Biochemist: What surface does the binder cover on our target, the molecular chaperone Tir from Deinococcus?

Structural biologist: A face of strands and loops, with an acidic cluster beside a stretch of hydrophobic side chains. The structures are computed, and every change in binding is a prediction rather than a measurement.

Biochemist: The target sequence, possibly a single domain, is MDDLLPYSPETHVLWNSYATAAMSFLIEEGLEPWLDEEADVLFRHEDELYVLATHTADAQAFQLVHLPLFFIPGNLSRLLVHEAVAYAQQQVRVGRLIVLETHVNIEVTHLLPNQDAWRSVLWKSLDALVALRRAFQSRLEMAAN

The starting binder, a 63-residue minibinder, is SVRDAIRQLRKMARSGGIDILEEVIAALKWLLEQGMDEEARERAERIIEEAERELERRRREER

This is the structural model for those sequences.
């Protein structure tokens, strides 16, 4: 029988070692992260929300997501959306803009060589998401004029 | 996927202000119109109810 963790308001969510390490690292880096009830780590950076997918408990399957969704309303040309994605992807080689039926996701995924490598890619992955978002939004705004 | 979008919208609702809550509610209602399995529908509807209550609470506090 596995040991049970003591309950308290601060510890009643499920913890894993990846989520715990991510919380510590982001705090040390000067971010103000928090752990949600699904064991993902969230934080703000330059007024945007991000999720590090620690719920997987797999630090080698790295996934960092820009949390706000970019919805594609029926009156927005999907051709224009795909053109903006292509523009942003030409400028930023890391990360992906994924066009889905109703929205666009912005994320970075890495298959990492060991359990510790995620620390070394975190900031560059975050920078890539910022750059992808900005290039994508700028191109869409230009096309809309 | 729709399930991933619902997860992201729930996280947004717990992190945002009045404008974000309104956006989340609208987005979830839009997703319900697109169709989804029963489990996802129930989850989306619960999130909408919670978000609408929180939005009403915040609007009362502004009066």
């Amino acid at each position: 029988m596995d040991d049970l963790l003591p309950y308290s308001p601060e510890t009643h969510v499920l913890w894993n070692s990846y989520a715990t390490a991510a919380m510590s690292f982001l705090i040390e880096e000067g971010l103000e992260p928090w752990l949600d009830e699904e064991a993902d780590v969230l934080f703000r950076h330059e007024d945007e929300l991000y999720v590090l997918a620690t719920h997987t408990a797999d630090a080698q399957a790295f996934q960092l997501v820009h949390l706000p969704l970019f919805f594609i309303p029926g009156n927005l040309s999907r051709l224009l959306v795909h053109e903006a994605v292509a523009y942003a992807q030409q400028q930023v080689r890391v990360g992906r803009l994924i066009v889905l039926e109703t929205h666009v996701n912005i994320e970075v995924t890495h298959l990492l060589p060991n359990q510790d490598a995620w620390r070394s890619v975190l900031w560059k992955s975050l920078d890539a998401l910022v750059a992808l978002r900005r290039a994508f939004q700028s191109r869409l705004e230009m096309a809309a004029n | 996927s729709v399930r991933d979008a619902i997860r992201q919208l729930r996280k947004m609702a717990r992190s945002g202000g009045i404008d974000i809550l309104e956006e989340v509610i609208a987005a979830l209602k839009w997703l319900l119109e697109q169709g989804m399995d029963e489990e996802a529908r129930e989850r989306a509807e619960r999130i909408i109810e919670e978000a609408e209550r929180e939005l009403e609470r915040r609007r009362r506090e502004e009066r």

How do they meet?

Structural biologist: The binder's first helix sets R7, R10, K11 and R14 against the target's acidic D36, E37, E38 and D40, while Q8, L9 and M12 lie along target residues L67 to F71. Its second helix reaches target F71 and T102.

Biochemist: What does L9->I/M12->R/R14->K/R43->Y do to the binder?

Structural biologist: The modelled interface deteriorates sharply, and no reliable placement emerges. Binder L9 and M12 normally cover target L67, P68, L69 and F71, so a charged arginine may suit that greasy patch poorly, though the mutations cannot be separated.

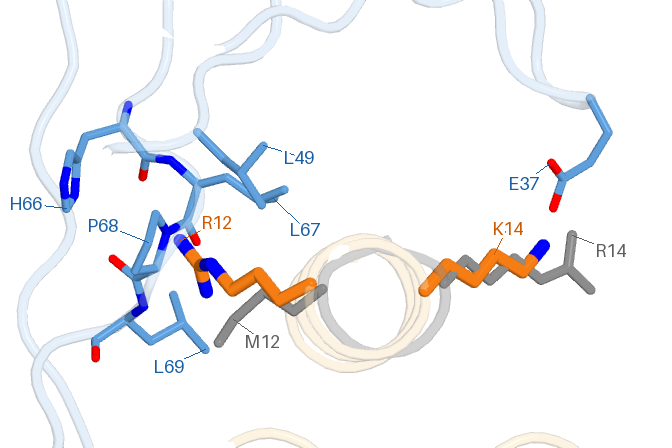
Binder mutations R14->K and M12->R, laid onto the earlier pose near target E37, L67 and P68, with old side chains gray, new ones orange and target residues blue. Each close-up shows one of several predicted models, with close polar atoms joined by dashes; the text goes by what most predictions agree on, which may be fewer bonds.

Biochemist: And K11->R/R14->K/W30->Y/L31->F?

Structural biologist: That is expected to reduce affinity greatly, again without a trustworthy pose. In the starting design, still our reference, K11 bridges target D36, E38 and D40 while touching L42, V51 and L67. Arginine keeps the charge but may not fit that niche. Both aromatic substitutions also alter residues that rest on target T102.

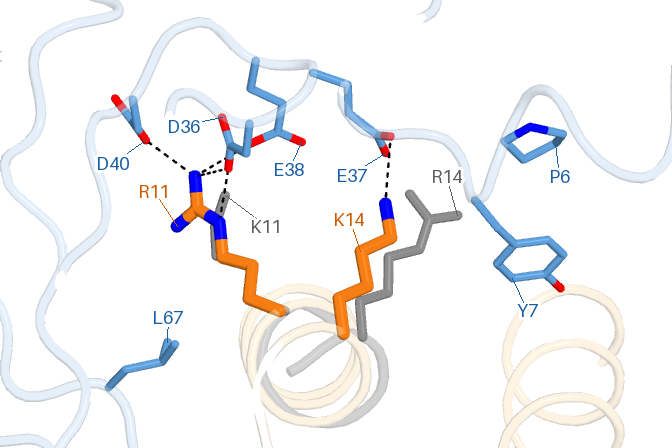
K11->R and R14->K near target D36, E37, E38 and D40.

Biochemist: How does Q8->L/I20->H/A27->G/W30->F fare?

Structural biologist: The modelled interaction gets much stronger, and this becomes the reference. Binder F30 lies on target F71 and P73, where tryptophan touched T102, and binder Q34 now meets T102. G27 only grazes F71, perhaps making room for the phenylalanine. H20 adds a contact with target L49, while L8 stays on target L67 without glutamine's backbone hydrogen bond. Credit belongs to the set.

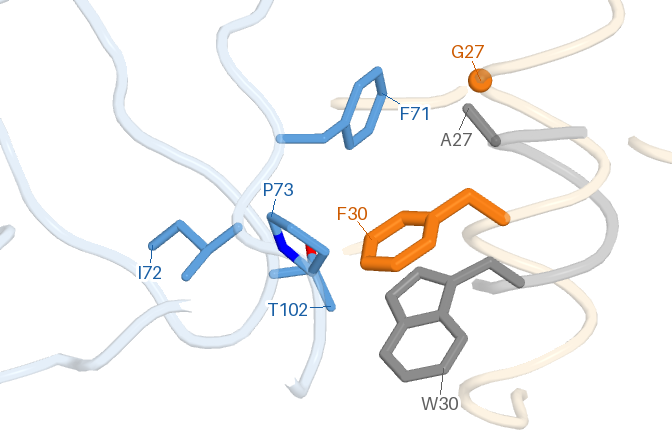
W30->F and A27->G beside target F71, P73 and T102.

Biochemist: What about L8->V/L9->Y/H20->M/Q34->Y?

Structural biologist: The predicted effect is strongly negative, with no dependable complex to inspect. All four positions touch the target in the reference. Valine may be too short to reach target L67, and tyrosine too bulky for leucine's place against target L69 and F71.

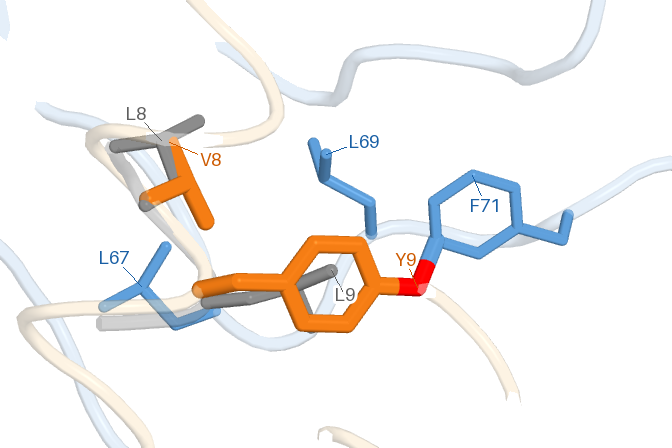
L8->V and L9->Y near target L67, L69 and F71.

Biochemist: Suppose the binder takes L8->M/M12->I/A13->M/H20->I.

Structural biologist: Those mutations are expected to hurt considerably. M8 retains target L67, but I12 loses target P68, I20 loses target L49, and M13 finds no lasting partner. Added hydrophobicity seems of little use when side chains miss the surface.

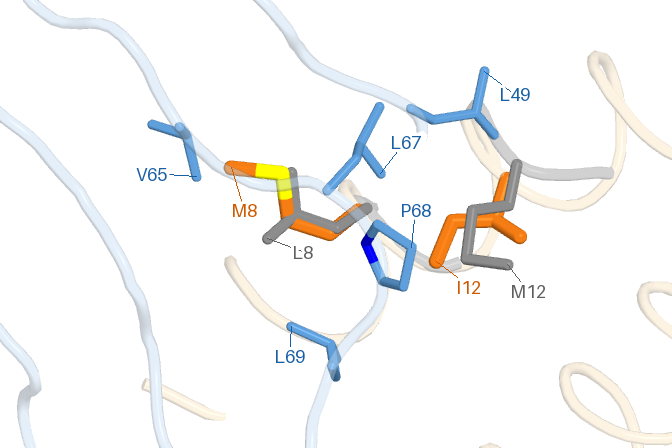
M12->I and L8->M beside target L67 and P68.

Biochemist: What happens with M12->Q/G17->V/E23->N/R43->K?

Structural biologist: The modelled interaction gets weaker. Q12 preserves methionine's contacts with target L67 and P68, and V17 and N23 settle against target R44 and P68. Elsewhere, binder K11 trades target L67 for V51, and R14 no longer packs against target E37. These mixed changes don't clearly explain the decline.

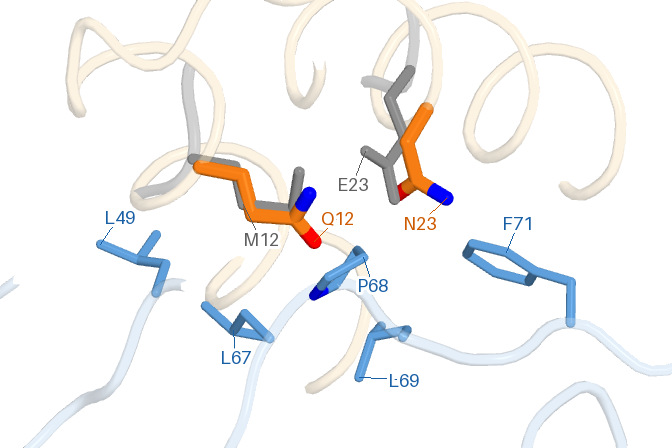
M12->Q and E23->N near target L67 and P68.

Biochemist: And L9->Q/S15->E/E23->D/E50->I?

Structural biologist: Affinity is expected to fall steeply, and the binder's position becomes uncertain. S15 normally nestles against target W34 and L49, with a backbone hydrogen bond to target R44. A larger, charged glutamate may crowd that spot, while glutamine at binder position 9 puts a polar group by hydrophobic residues.

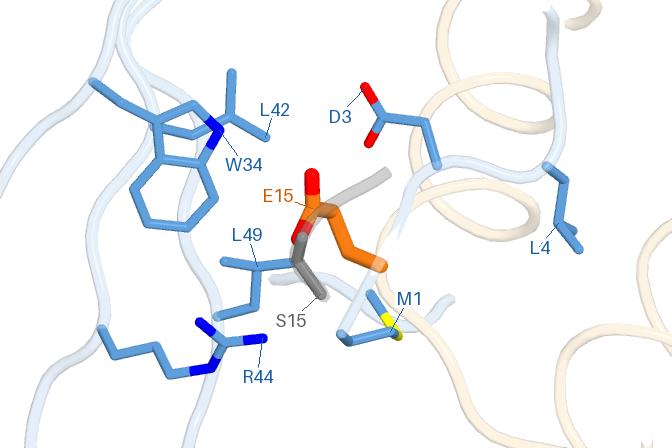
S15->E near target W34, R44 and L49.

Biochemist: Where does M12->E/H20->F/Q34->R/E50->K lead?

Structural biologist: To a far poorer modelled interface, with no convincing pose. Glutamate would bring a charge to target L67 and P68, plausibly costing more to bury than a neutral side chain. The binder's contacts with target L49, T102 and M1 could be disturbed too.

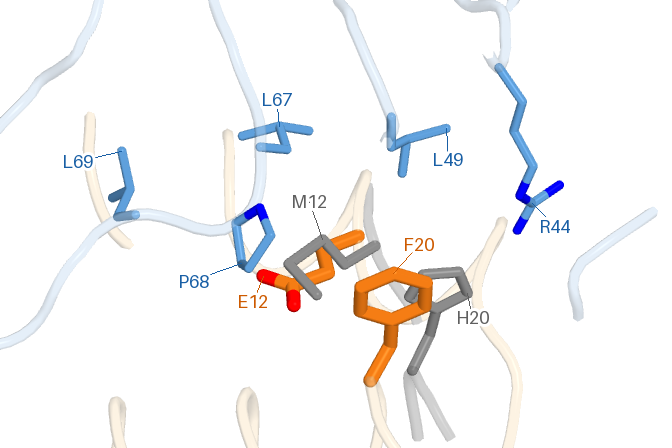
M12->E and H20->F near target L49, L67 and P68.

Biochemist: How about R10->E/H20->I/G27->A/F30->W?

Structural biologist: The modelled interface deteriorates markedly, and the binder shifts. R10's salt bridge to target E37 gives way to a glutamate near both E37 and E38, where repulsion is likely. I20 again misses target L49, and although A27 touches target F71, W30 leaves F71 and P73 for T102.

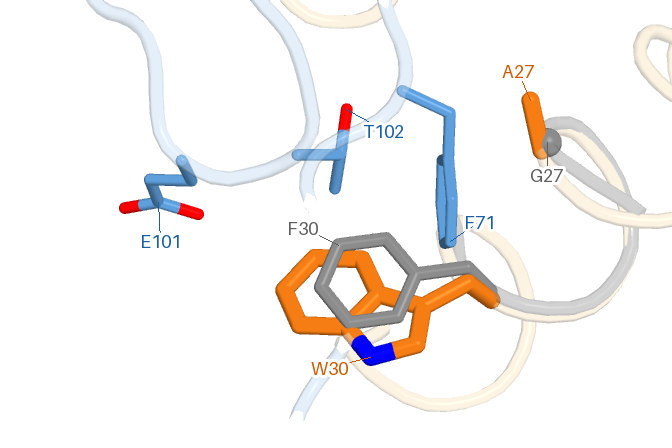
F30->W and G27->A near target F71 and T102, with the old binder laid onto the new pose.

Biochemist: What is the prediction for L9->F/S15->A/F30->Y/L31->D?

Structural biologist: A large negative effect, and no settled binding mode. Binder L31 lies against target F71 and T102 in the reference, an unpromising home for aspartate. Alanine removes S15's hydroxyl beside target W34, and L9 is replaced again, so several causes are plausible.

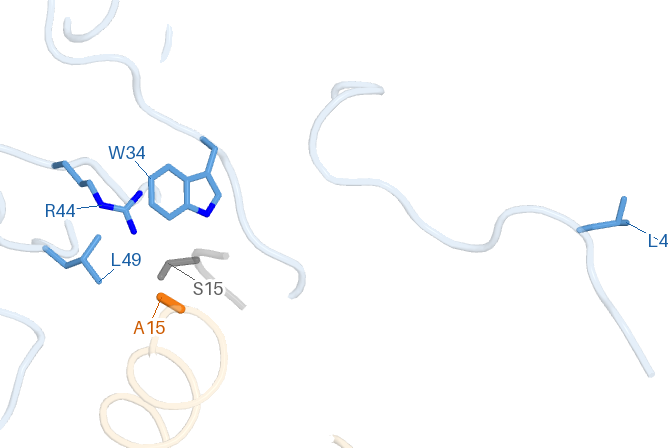
S15->A beside target W34, R44 and L49.

Biochemist: And S1->D/M12->Q/E50->D/E54->L?

Structural biologist: This is expected to enhance affinity, and it becomes the reference. Binder D50, L54 and A13 now gather around target L4, and binder R14 hydrogen-bonds to the backbone of target D3. Binder D1 meets target L100, while Q12 keeps L67 and P68. Engaging the target's N-terminal segment may be the advantage, since M12->Q also appeared in a weaker design.

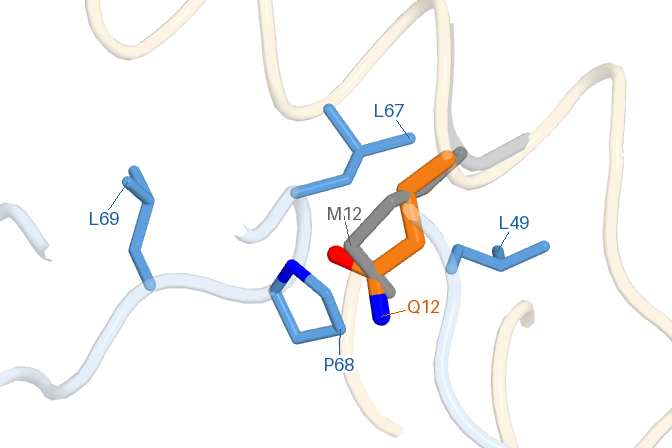
M12->Q beside target L67 and P68.

Biochemist: What comes of L8->W/K11->Y/R14->H/G27->I?

Structural biologist: The modelled interaction weakens drastically, and the pose moves. The larger side chains do find partners: W8 reaches target V51, V65 and L69, I27 meets F71 and H103, and Y11 hydrogen-bonds to D40. But K11's salt bridges vanish, and H14 keeps none of arginine's links to target D3, L4, L5 and E37. New packing apparently cannot make up for that.

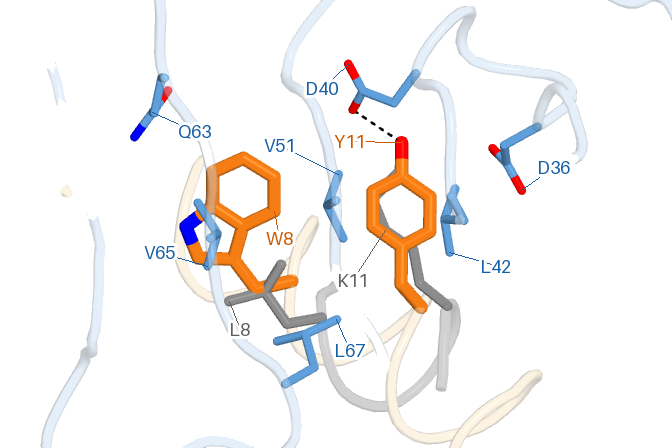
K11->Y and L8->W near target D36, D40, V51 and V65.

Biochemist: Next is G17->V/E23->N/V24->A/E62->A.

Structural biologist: The modelled interface improves, so these are carried into the reference. V17 and N23 only brush target R44 and P68, and neither alanine makes a steady contact. Binder H20 gains target E48 and a hydrogen bond to D47's backbone, and K11 gains L42, though binder A13, R14 and S15 each lose a contact. The benefit looks indirect and dependent on context, as G17->V/E23->N was also part of a weaker design.

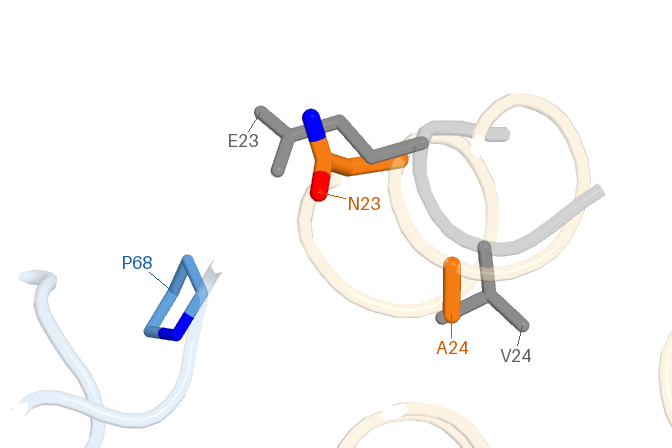
E23->N and V24->A with target P68.

Biochemist: How does the binder respond to N23->S/F30->Y/L31->Y/Q34->I?

Structural biologist: That is expected to hurt badly, and the binder is displaced. Y30 hydrogen-bonds to target E101 but abandons F71 and P73, Y31 loses F71, and I34 loses T102. S23 picks up F71, yet binder R7's salt bridge to target E38 breaks. The hydrophobic patch may fit phenylalanine and leucine better than tyrosines.

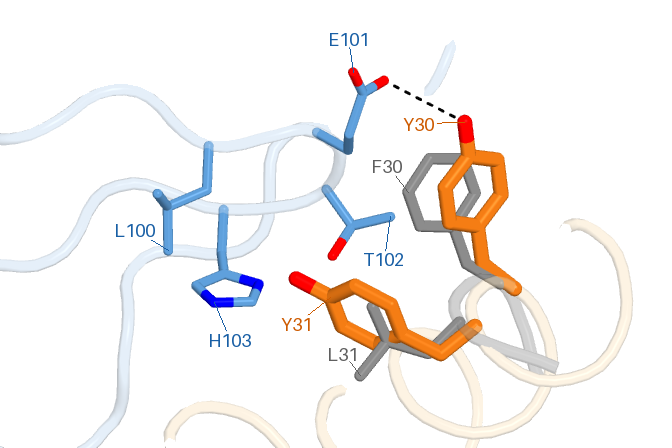
F30->Y and L31->Y near target L100, E101 and T102, with the old binder laid onto the new pose.

Biochemist: And R10->E/R14->Q/S15->N/Q34->H?

Structural biologist: The predicted effect is heavily negative. N15 keeps target W34 and L49, and H34 adds a hydrogen bond to target E101. However, E10 loses the salt bridges to target D3 and E37, and Q14 gives up its E37 bridge and its hydrogen bonds to the target backbone. Removing positive charge from this acidic region is the likeliest cost.

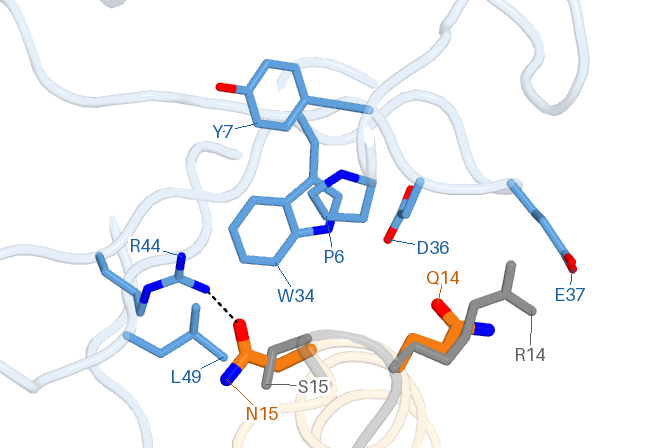
R14->Q and S15->N near target W34, D36, E37 and L49.

Biochemist: What about L8->Q/R10->E/R46->E/R57->P?

Structural biologist: The modelled interaction gets far weaker. Q8 restores the hydrogen bond to target L67's backbone, but E10 again has no steady partner. Binder positions 46 and 57 hardly touch the target, although proline could disrupt the third helix, and the extra glutamate makes the binder more negative opposite an acidic surface.

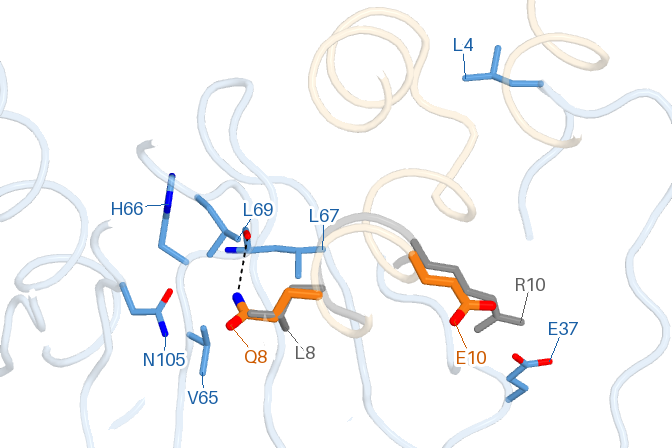
L8->Q and R10->E near target E37 and L67.

Biochemist: Which design comes out best overall?

Structural biologist: The one combining Q8->L/I20->H/A27->G/W30->F, S1->D/M12->Q/E50->D/E54->L and G17->V/E23->N/V24->A/E62->A. Its interface is modelled with confidence, and it is predicted to bind much more strongly than the start.

Its sequence is DVRDAIRLLRKQARSGVIDHLENAIAGLKFLLEQGMDEEARERAERIIEDAERLLERRRREAR

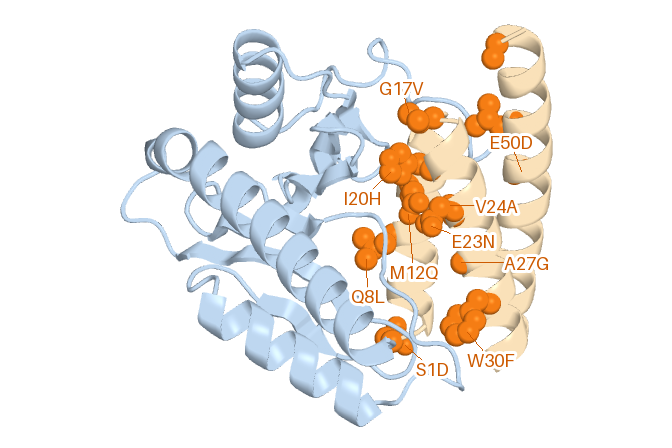
The final complex, with the target pale blue, the binder pale orange and side chains that differ from the start as orange spheres.

Biochemist: So what does this target want from a binder?

Structural biologist: The predictions favor positive charge on the first helix: R7, R10, K11 and R14 facing target D3, D36, E37, E38 and D40. Beside these, they favor leucines at binder positions 8, 9 and 31 and phenylalanine at 30 to cover target L67, F71 and P73, with glycine at 27 perhaps leaving room. Binder position 12 suits a long neutral side chain that reaches target P68, and 15 a small serine against target W34. Binder H20 engages target D47 to L49, Q34 meets T102, and D50 and L54 meet L4, although D50 sits close to the like charges of target D2 and D3.

The predictions disfavor glutamate at binder position 10, replacing K11 or R14 even with another basic residue, charge at 12, and bulkier aromatics at 30 or 31. Every design replacing L9 also loses a reliable pose. Because mutations always come in groups, these are recurring patterns rather than isolated effects.